# Workshop: Fitting a Small Helical Binder to a Dirigent Protein

The target is a dirigent protein from Triticinae, the wheat group; the sequence may be one domain of it. Dirigent proteins are known in plants for steering how certain radical coupling reactions join their products.

Target sequence: MLNMASHLTSASLATLLAAGMATVLFASAAHGVGTQGAPKHLHFYMHDSSTGPKPTTVLIANGTGQPLKGSGGSARFGDTMVMDDRLTEGPTPASRVVGRAQGFYVTASQGDPAVLLTMNVLLADGPYNGSSLAVMGRNNVMMPERELAVVGGTGVFRMATGYVLWKTASWREGSAVLELDAFVYVSPAAAGA

The site combines strands and loops. Val141, Met142, Met143 and Pro144 form a greasy stretch, Trp171 offers a broad aromatic surface beside Glu173 and Gly174, and Asp48 and Asp79 bring negative charge.

The binder is a 63-residue minibinder with three helices. It starts as the working design, the version each trial modifies until a better one replaces it.

Starting binder sequence: RRKFAAYFDGEDDDDHLAYLKEYFSDDELDDLYDELDDKGYSDDEMDDILGAYAIMFGRPRRR

The predicted pose of the binder on its target:
Amino acid sequence: MLNMASHLTSASLATLLAAGMATVLFASAAHGVGTQGAPKHLHFYMHDSSTGPKPTTVLIANGTGQPLKGSGGSARFGDTMVMDDRLTEGPTPASRVVGRAQGFYVTASQGDPAVLLTMNVLLADGPYNGSSLAVMGRNNVMMPERELAVVGGTGVFRMATGYVLWKTASWREGSAVLELDAFVYVSPAAAGA
Amino acid sequence: RRKFAAYFDGEDDDDHLAYLKEYFSDDELDDLYDELDDKGYSDDEMDDILGAYAIMFGRPRRR
């Protein structure tokens, strides 16, 4: 039983009243972000290459577990990759560099082609120059869009929360351009209030 | 079961298929495309998914 009308100051239950469009808009805006305003939206492309003379992602440890079903190549539970990828404003390699994504991922699933990925998103251009986001999550490649958590950050993103939507923009042998949309809730303390 | 070849019909698709076949057997590709098609993904989404799969998890198969 939902009783949102009797608790107009709280939206902790997914309770909506018999609401007009304006009420639905207010409830939706407040429901997911009740302690802060709308998130900051950062959009950029991440350039990953595991081949060629200067790979940005390399295997650093072979997993010792069983091969994943349907992996084709022999990927194993425990495979560990480290990465240091350029971030650009547009999808082409010549686009303006806005930062770097640096981290690692581990095949931490025995059944799915999914990794535990963690990385720092270092901003090097624009209004967030010198700040970073800490991103962590499960990346299941069998999904066209993957979601990872913003678990913190530095500089203007100190104690930030949020999420990153991750999808392939394009790919070719051994390399991919990934499109990332980060939705970041900035802490009032970090914003200098 | 639908054959994976039904999902390739362009120039870029030829390069992608050649790469995918270095890492997956034909039976593996058939199974993967069937799974993704059953989930209702578009051909472009399936191509992106399999590209990511091969890049992140693939290793060349022995001949």
């Amino acid at each position: 039983m939902l009783n949102m009308a009797s608790h107009l100051t709280s939206a902790s239950l997914a309770t909506l009243l018999a609401a007009g469009m304006a009420t639905v808009l207010f409830a939706s805006a407040a429901h997911g972000v009740g302690t802060q305003g709308a998130p900051k939206h950062l959009h950029f492309y991440m350039h990953d290459s595991s081949t060629g003379p200067k790979p940005t992602t390399v295997l650093i440890a072979n997993g010792t577990g069983q091969p994943l079903k349907g992996s084709g190549g022999s990927a194993r539970f425990g495979d560990t990759m480290v990465m240091d990828d350029r971030l650009t404003e547009g999808p082409t390699p010549a686009s303006r560099v806005v930062g770097r994504a640096q981290g690692f991922y581990v095949t931490a699933s025995q059944g799915d082609p999914a990794v535990l990925l963690t990385m720092n998103v270092l901003l090097a251009d624009g209004p967030y120059n010198g700040s970073s986001l800490a991103v962590m999550g499960r990346n299941n490649v069998m999904m066209p869009e993957r979601e990872l958590a913003v678990v913190g950050g530095t500089g203007v993103f100190r104690m930030a929360t949020g999420y990153v939507l991750w999808k392939t923009a394009s790919w070719r042998e051994g390399s991919a351009v990934l499109e990332l949309d980060a939705f970041v809730y900035v802490s009032p303390a970090a914003a200098g209030a | 079961r639908r054959k994976f070849a039904a999902y390739f019909d362009g120039e870029d698709d030829d390069d992608h298929l050649a790469y995918l076949k270095e890492y997956f057997s034909d039976d593996e590709l058939d199974d993967l495309y069937d799974e993704l098609d059953d989930k209702g993904y578009s051909d472009d989404e399936m191509d992106d998914i399999l590209g990511a799969y091969a890049i992140m998890f693939g290793r060349p198969r022995r001949r």

All structures here, and the direction of every binding change, are computed predictions that no measurement has confirmed.

## Trial 1: H16F + A52F

Q: Binder His16 contacts the target's Trp171 and hydrogen-bonds to its backbone; binder Ala52 touches Val141. Would the binder bind better or worse after H16F + A52F?

A: Far worse, by prediction. The model finds no clear placement for either Phe. Phe is much bulkier than Ala, so crowding at 52 may contribute, but the pair was not separated. The working design stays.

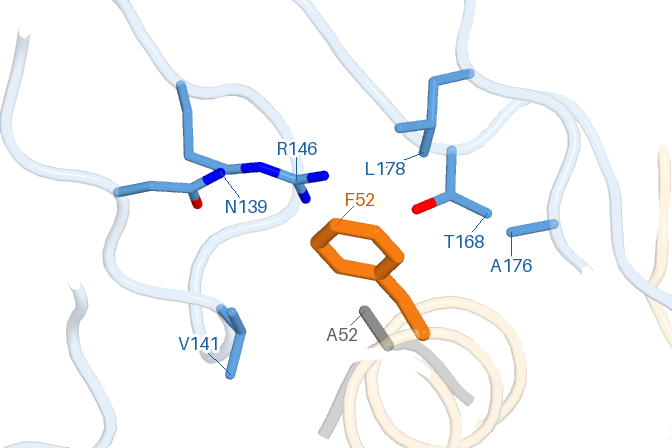
Close-up of A52F, old side chain gray and new one orange, with target residues in blue including Val141, Arg146 and Thr168. The close-ups each come from a single predicted structure, whose polar contacts are dashed; the text goes by what most predictions agree on, which may be fewer bonds.

## Trial 2: H16Q + I55R + F57L

Q: His16 is as before. Binder Ile55 lies against Trp171, Gly174 and Ser175, while Phe57 touches seven target residues, from Leu68 to Val141. If you can, please tell me: with H16Q + I55R + F57L, does the binder become less sticky toward the target?

A: Yes, less sticky, the prediction says. Gln16 keeps both Trp171 interactions, but Arg55 now meets Gly174 and Ala176, and Leu57 retains only Ala75. Trading greasy Ile for charged Arg may be costly, though three changes came together. None is kept.

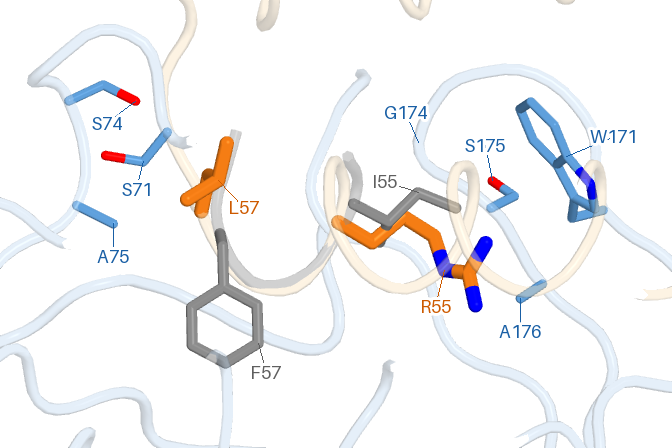
Close-up of I55R and F57L, with target residues including Ala75, Trp171, Gly174 and Ala176.

## Trial 3: L20A + E35M + D47G

Q: Binder Leu20 rests on Trp171, and Glu35 has a faint contact with Met142. Asp47 touches Trp171 and hydrogen-bonds to it through both backbone and side chain. Estimate whether L20A + E35M + D47G improves, impairs, or maintains binding.

A: It likely impairs binding, and severely. The predicted complex no longer has a dependable arrangement. Ala20 offers less greasy surface than Leu, and Gly47 has no side chain to bond with; either loss could matter. The working design is unchanged.

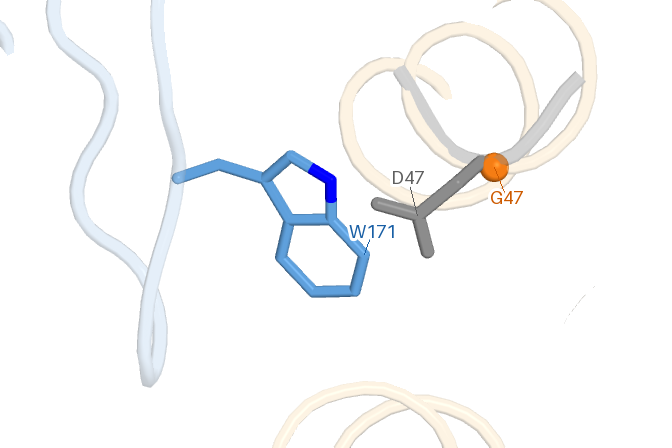
Close-up of D47G, with target residue Trp171.

## Trial 4: Y41L + I49M

Q: Binder Tyr41 touches Pro144, and Ile49 sits against Met142, Met143 and Pro144. Does Y41L + I49M undermine what the working design already does well against the target?

A: Yes, it is predicted to undermine it badly. Yet Leu41 still meets Pro144, and Met49 still meets the same three residues. The listed contacts do not explain the drop. Both substitutions are set aside.

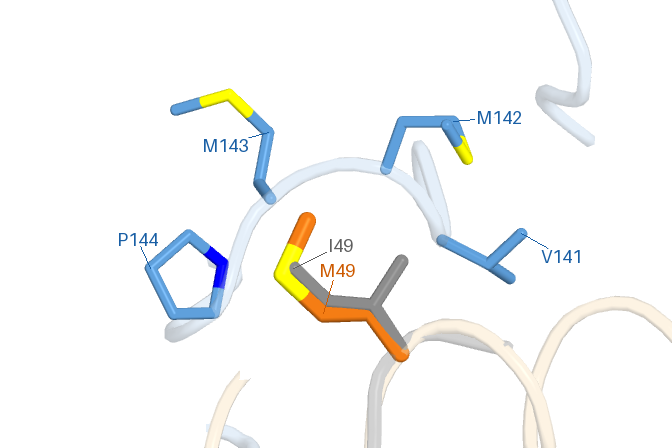
Close-up of I49M, with target residues Val141, Met142, Met143 and Pro144.

## Trial 5: I49L + I55H + M56K

Q: Ile49 and Ile55 have the contacts already described, and binder Met56 touches Tyr105, Val115 and Val141. Summarise the binding consequence of I49L + I55H + M56K for the target.

A: Strongly reduced binding is predicted. Leu49 keeps its neighbours, and His55 gains a hydrogen bond to the target's Asp48. Lys56 loses Val115, and binder Glu45 loses Pro144. A charged Lys probably suits this greasy area poorly, but its share of the loss is unknown. The earlier design carries on.

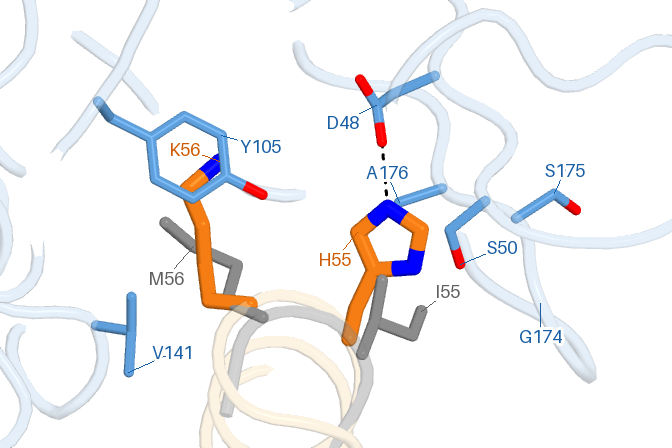
Close-up of I55H and M56K, with target residues including Asp48, Tyr105, Val141 and Ala176.

## Trial 6: L20H + E28R + D48F

Q: Leu20 rests on Trp171, Glu28 lightly meets Gly70 and Gly72, and the binder's own Asp48 touches Thr168. Assume L20H + E28R + D48F were introduced. Is binding to the target predicted to drop?

A: Yes, it is predicted to drop a long way. No reliable position emerges for the three new side chains. His is more polar than Leu and may suit the Trp171 surface less well, but the trial cannot isolate that. The working design remains.

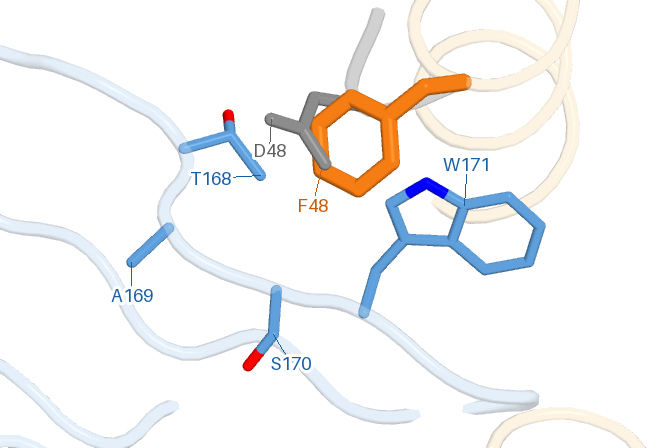
Close-up of D48F, with target residues Thr168, Ala169, Ser170 and Trp171.

## Trial 7: Y19K + L32K + G58E

Q: Binder Tyr19 contacts Trp171 and Glu173 and hydrogen-bonds to the backbone of Gly174. Leu32 touches Met142, and Gly58 has no steady target contact. Would the binder bind better or worse after Y19K + L32K + G58E?

A: Much worse, apparently, according to the model, which cannot settle on an interface. Lys32 would put a charge where greasy Leu met Met142, a plausible part of the problem. Nothing is carried forward.

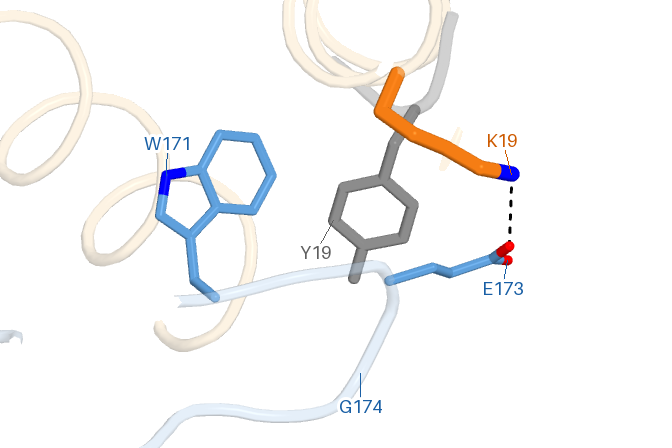
Close-up of Y19K, with target residues Trp171, Glu173 and Gly174.

## Trial 8: Y23F + P60S

Q: Binder Tyr23 grazes Ser71, Gly72 and Gly73; Pro60 has no steady target contact. If you can, please tell me: with Y23F + P60S, does the binder become less sticky toward the target?

A: No, it is predicted to become stickier. Ser60 hydrogen-bonds to Asp79 and to the backbone of Ser74, while Phe23 keeps only slight contacts. Binder Arg59 shifts its salt bridge from Asp79 to the target's Asp48 and gains a hydrogen bond to Ser50. Ser's polar side chain, unlike Pro's, can hydrogen-bond, which may help. Both substitutions enter the working design.

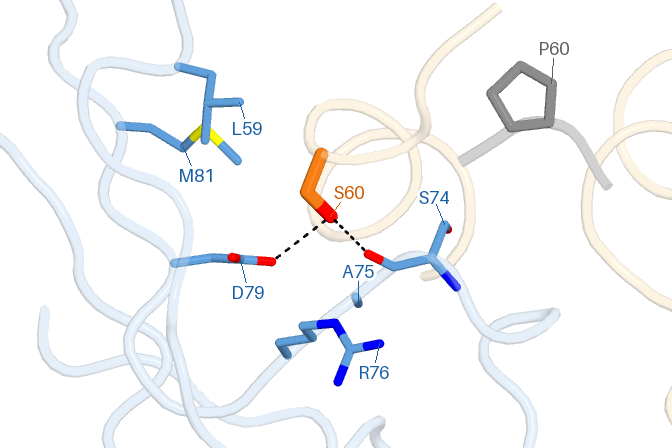
Close-up of P60S, the old binder laid onto the new pose, with target residues including Ser74, Ala75 and Asp79.

## Trial 9: Y19F + R59A

Q: Tyr19 still pairs its Trp171 contact with a hydrogen bond to the Gly174 backbone. Arg59 now bridges to the target's Asp48 and hydrogen-bonds to Ser50 and Tyr105. Estimate whether Y19F + R59A improves, impairs, or maintains binding.

A: It likely maintains binding. Phe19 keeps the surface contacts without the hydrogen bond, and Ala59 touches Val58 and Leu59. Phe preserves Tyr's aromatic ring, which may be why position 19 tolerates it. With no gain, neither change is adopted.

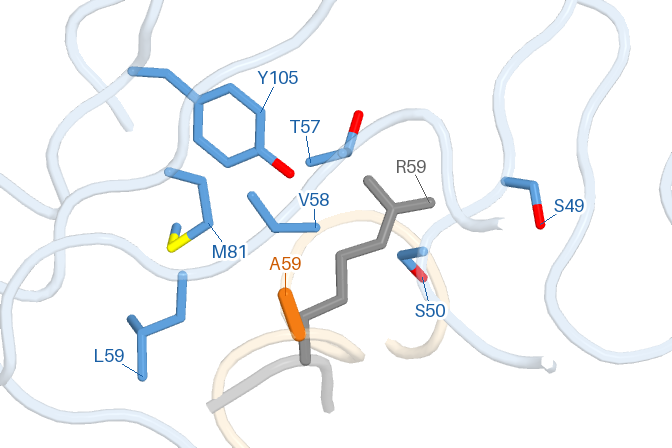
Close-up of R59A, with target residues including Ser50, Thr57, Met81 and Tyr105.

## Trial 10: L32I + I49L + M56L

Q: Leu32 touches Met142, Ile49 meets Met142, Met143 and Pro144, and Met56 now meets Tyr105 and Val141. Does L32I + I49L + M56L undermine what the working design already does well against the target?

A: Yes, the prediction is that it undermines it heavily. Ile32 holds Met142 only weakly, and binder Ala52 loses Val141, but Leu49 and Leu56 keep their partners. These modest shifts hardly account for so large a fall. The trio is dropped.

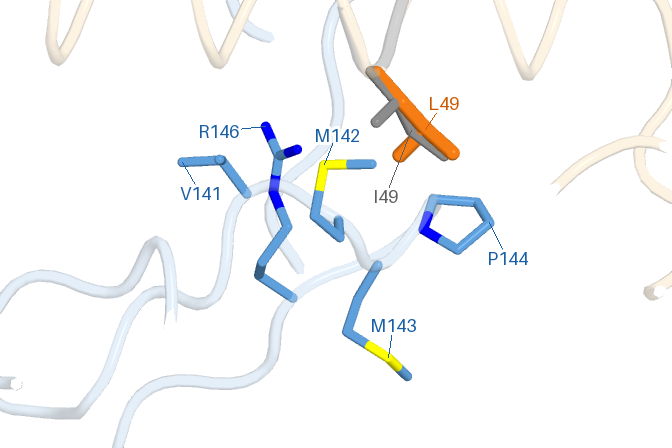
Close-up of I49L, with target residues including Met142, Met143 and Pro144.

## Trial 11: H16K + I49A

Q: His16 still hydrogen-bonds to the Trp171 backbone, and Ile49 keeps its three greasy neighbours. Summarise the binding consequence of H16K + I49A for the target.

A: Reduced binding is expected. Lys16 touches Trp171 but loses the hydrogen bond, and Ala49 reaches only Met142. Tyr41 gains a hydrogen bond to the Met142 backbone, evidently not enough to compensate. Ala's smaller greasy surface is a likely factor, though not an isolated one. The working design stands.

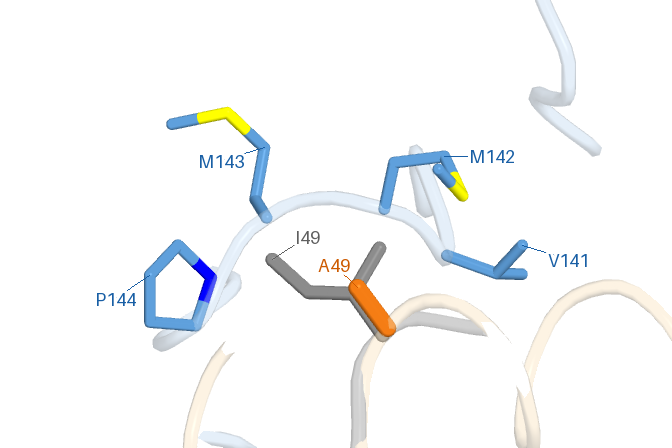
Close-up of I49A, with target residues Val141, Met142, Met143 and Pro144.

## Trial 12: L20F + E35S + L36P

Q: Leu20 rests on Trp171, Glu35 lightly meets Met142, and binder Leu36 touches Met142 too. Assume L20F + E35S + L36P were introduced. Is binding to the target predicted to drop?

A: Yes, a large drop is predicted, and the contacts cannot be placed with any confidence. Pro tends to disrupt helices, and position 36 lies in one, so L36P is a reasonable suspect but not a proven one. All three are discarded.

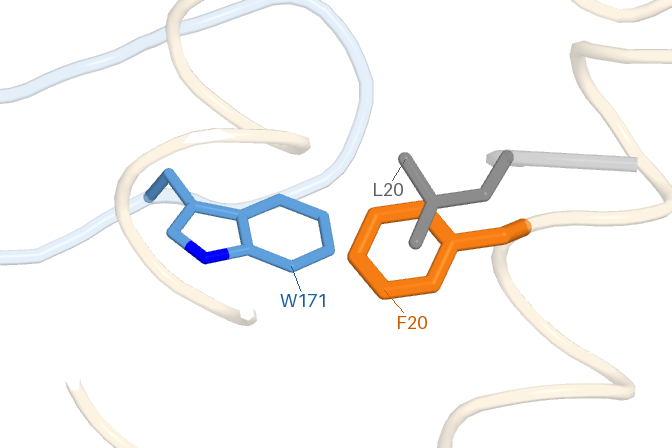
Close-up of L20F, with target residue Trp171.

## Trial 13: A6R + H16R + S60P

Q: Binder Ala6 has no steady target contact, His16 bonds to the Trp171 backbone, and Ser60 hydrogen-bonds to Asp79 and the Ser74 backbone. Would the binder bind better or worse after A6R + H16R + S60P?

A: Worse, in the model's estimate. Arg6 finds no steady partner, Arg16 touches Trp171 without the hydrogen bond, and Pro60 loses its target contacts. The missing hydrogen bonds may matter, but the changes are entangled. The working design keeps Ala6, His16 and Ser60.

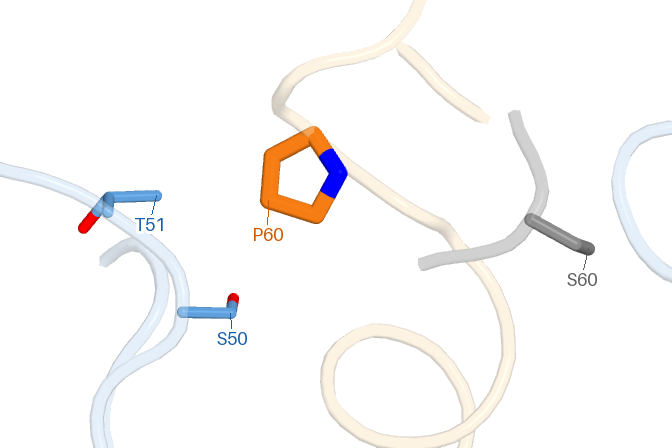
Close-up of S60P, the old binder laid onto the new pose, with target residues Ser50 and Thr51.

## Trial 14: H16Q + F57L + R59A

Q: His16 bonds to the Trp171 backbone, Phe57 has its broad set of contacts, and Arg59 bridges to the target's Asp48. If you can, please tell me: with H16Q + F57L + R59A, does the binder become less sticky toward the target?

A: No, stickier, by prediction. Gln16 preserves both interactions with Trp171. Leu57 meets only Ser71, and Ala59 makes slight contacts, while Ile55 gains Ala176, Met56 gains Pro113 and Ser60 gains Ala75. With so many contacts given up, the list does not explain the improvement. All three join the working design.

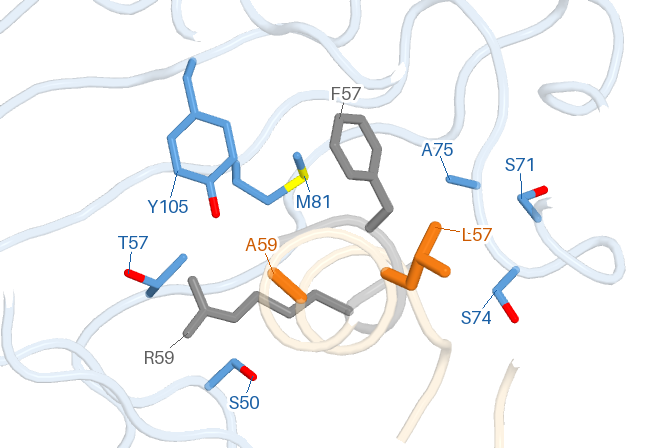
Close-up of F57L and R59A, with target residues including Ser50, Ser71, Ala75 and Tyr105.

## Trial 15: Y53Q + S60F + R61K

Q: Binder Tyr53 lies against Pro113, Val141 and Met142. Ser60 touches Ala75 and hydrogen-bonds to Asp79, and Arg61 brushes Leu59 and Ser74. Estimate whether Y53Q + S60F + R61K improves, impairs, or maintains binding.

A: It likely impairs binding by a wide margin. Gln53 hydrogen-bonds to the Gly70 backbone but leaves its greasy neighbours. Phe60 touches more residues yet loses the hydrogen bond, and Lys61 has no steady contact. Losing an aromatic ring at 53 is one plausible cause among three changes. The working design is retained.

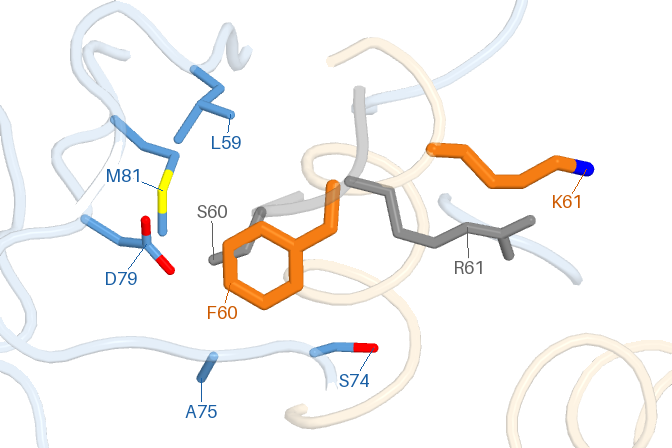
Close-up of S60F and R61K, with target residues Leu59, Ser74, Ala75, Asp79 and Met81.

## Trial 16: I55L + S60P

Q: Ile55 now meets Gly174, Ser175 and Ala176, and Ser60 keeps its bond to Asp79. Does I55L + S60P undermine what the working design already does well against the target?

A: Yes, it is predicted to undermine it. Leu55 trades Ala176 for Trp171. Pro60 touches Leu59, Ala75 and Asp79 but without the hydrogen bond, a possible reason for the loss. Neither substitution is retained.

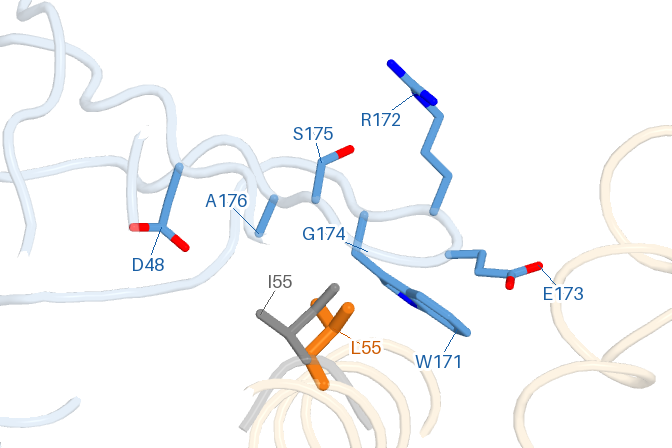
Close-up of I55L, with target residues including Trp171, Gly174, Ser175 and Ala176.

## Trial 17: Q16K + A52S

Q: Gln16 hydrogen-bonds to the Trp171 backbone, and Ala52 touches Val141. Summarise the binding consequence of Q16K + A52S for the target.

A: Essentially unaltered binding is predicted. Lys16 keeps touching Trp171 but loses the hydrogen bond; Ser52 keeps Val141 and adds hydrogen bonds to Arg146 and Thr168. Ser is small and polar, so its new bonds may offset the loss at 16. The working design does not change.

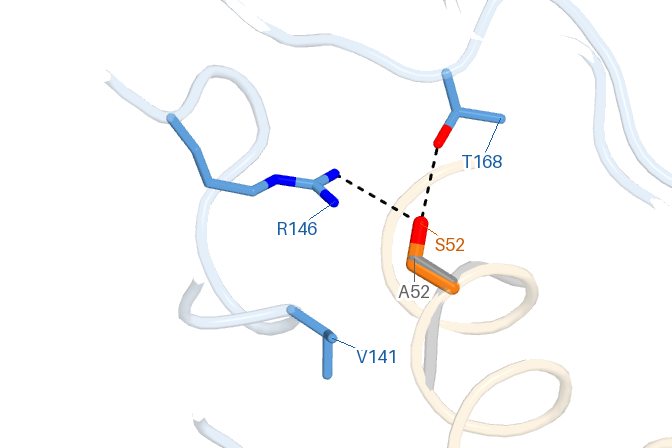
Close-up of A52S, with target residues Val141, Arg146 and Thr168.

## Trial 18: D47V + Y53F

Q: Asp47 hydrogen-bonds to Trp171 through backbone and side chain, and Tyr53 meets Pro113, Val141 and Met142. Assume D47V + Y53F were introduced. Is binding to the target predicted to drop?

A: No, it is predicted to stay about level. Val47 only grazes Trp171, with both hydrogen bonds gone, while Phe53 keeps all three neighbours. The retained aromatic ring may explain the tolerance at 53. The pair is not carried forward.

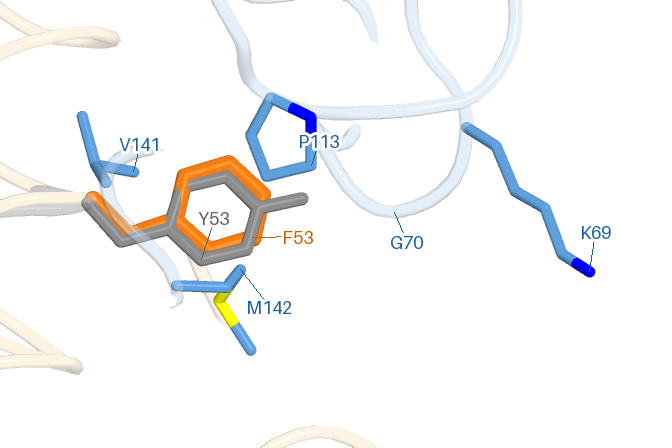
Close-up of Y53F, with target residues including Pro113, Val141 and Met142.

## The final design

The best design by prediction is the one reached in trial 14. It differs from the start by H16Q + Y23F + F57L + R59A + P60S.

Final binder sequence: RRKFAAYFDGEDDDDQLAYLKEFFSDDELDDLYDELDDKGYSDDEMDDILGAYAIMLGASRRR

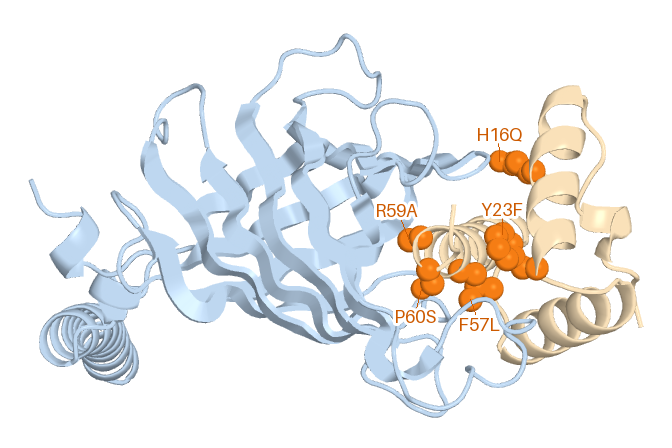
The whole final complex, target pale blue and binder pale orange, with side chains that differ from the start as orange spheres.

## What this target wants from a binder

The predictions favor a greasy, well-fitted helix 3. Ile49 faces Met142, Met143 and Pro144, and every trial replacing it, with Met, Leu or Ala, came out worse. Ile55 shows the same pattern with Arg, His and Leu, and Met56 with Lys and Leu. All those changes had company, so the evidence is consistent rather than clean. Position 53 favors an aromatic: Phe held level, while Gln appeared in a failing trio.

Around Trp171, Leu20 is best left alone, since Ala, His and Phe all came with large losses in combinations. Position 19 accepts Tyr or Phe. Position 16 favors a polar side chain such as Gln, though its hydrogen bond is not clearly essential, as Lys held level alongside A52S. Asp47's hydrogen bonds look useful, but Val's level result leaves their worth uncertain.

Near Asp79, Ser at 60 is favored; trials returning to Pro or trying Phe scored worse. Position 52 should stay small, Ala or Ser. Leu57 and Ala59 belong to the best design, but their separate effects are unknown. The main things to avoid are charges among the greasy contacts, bulk at 52 and proline within helix 2, each a caution drawn from combined changes.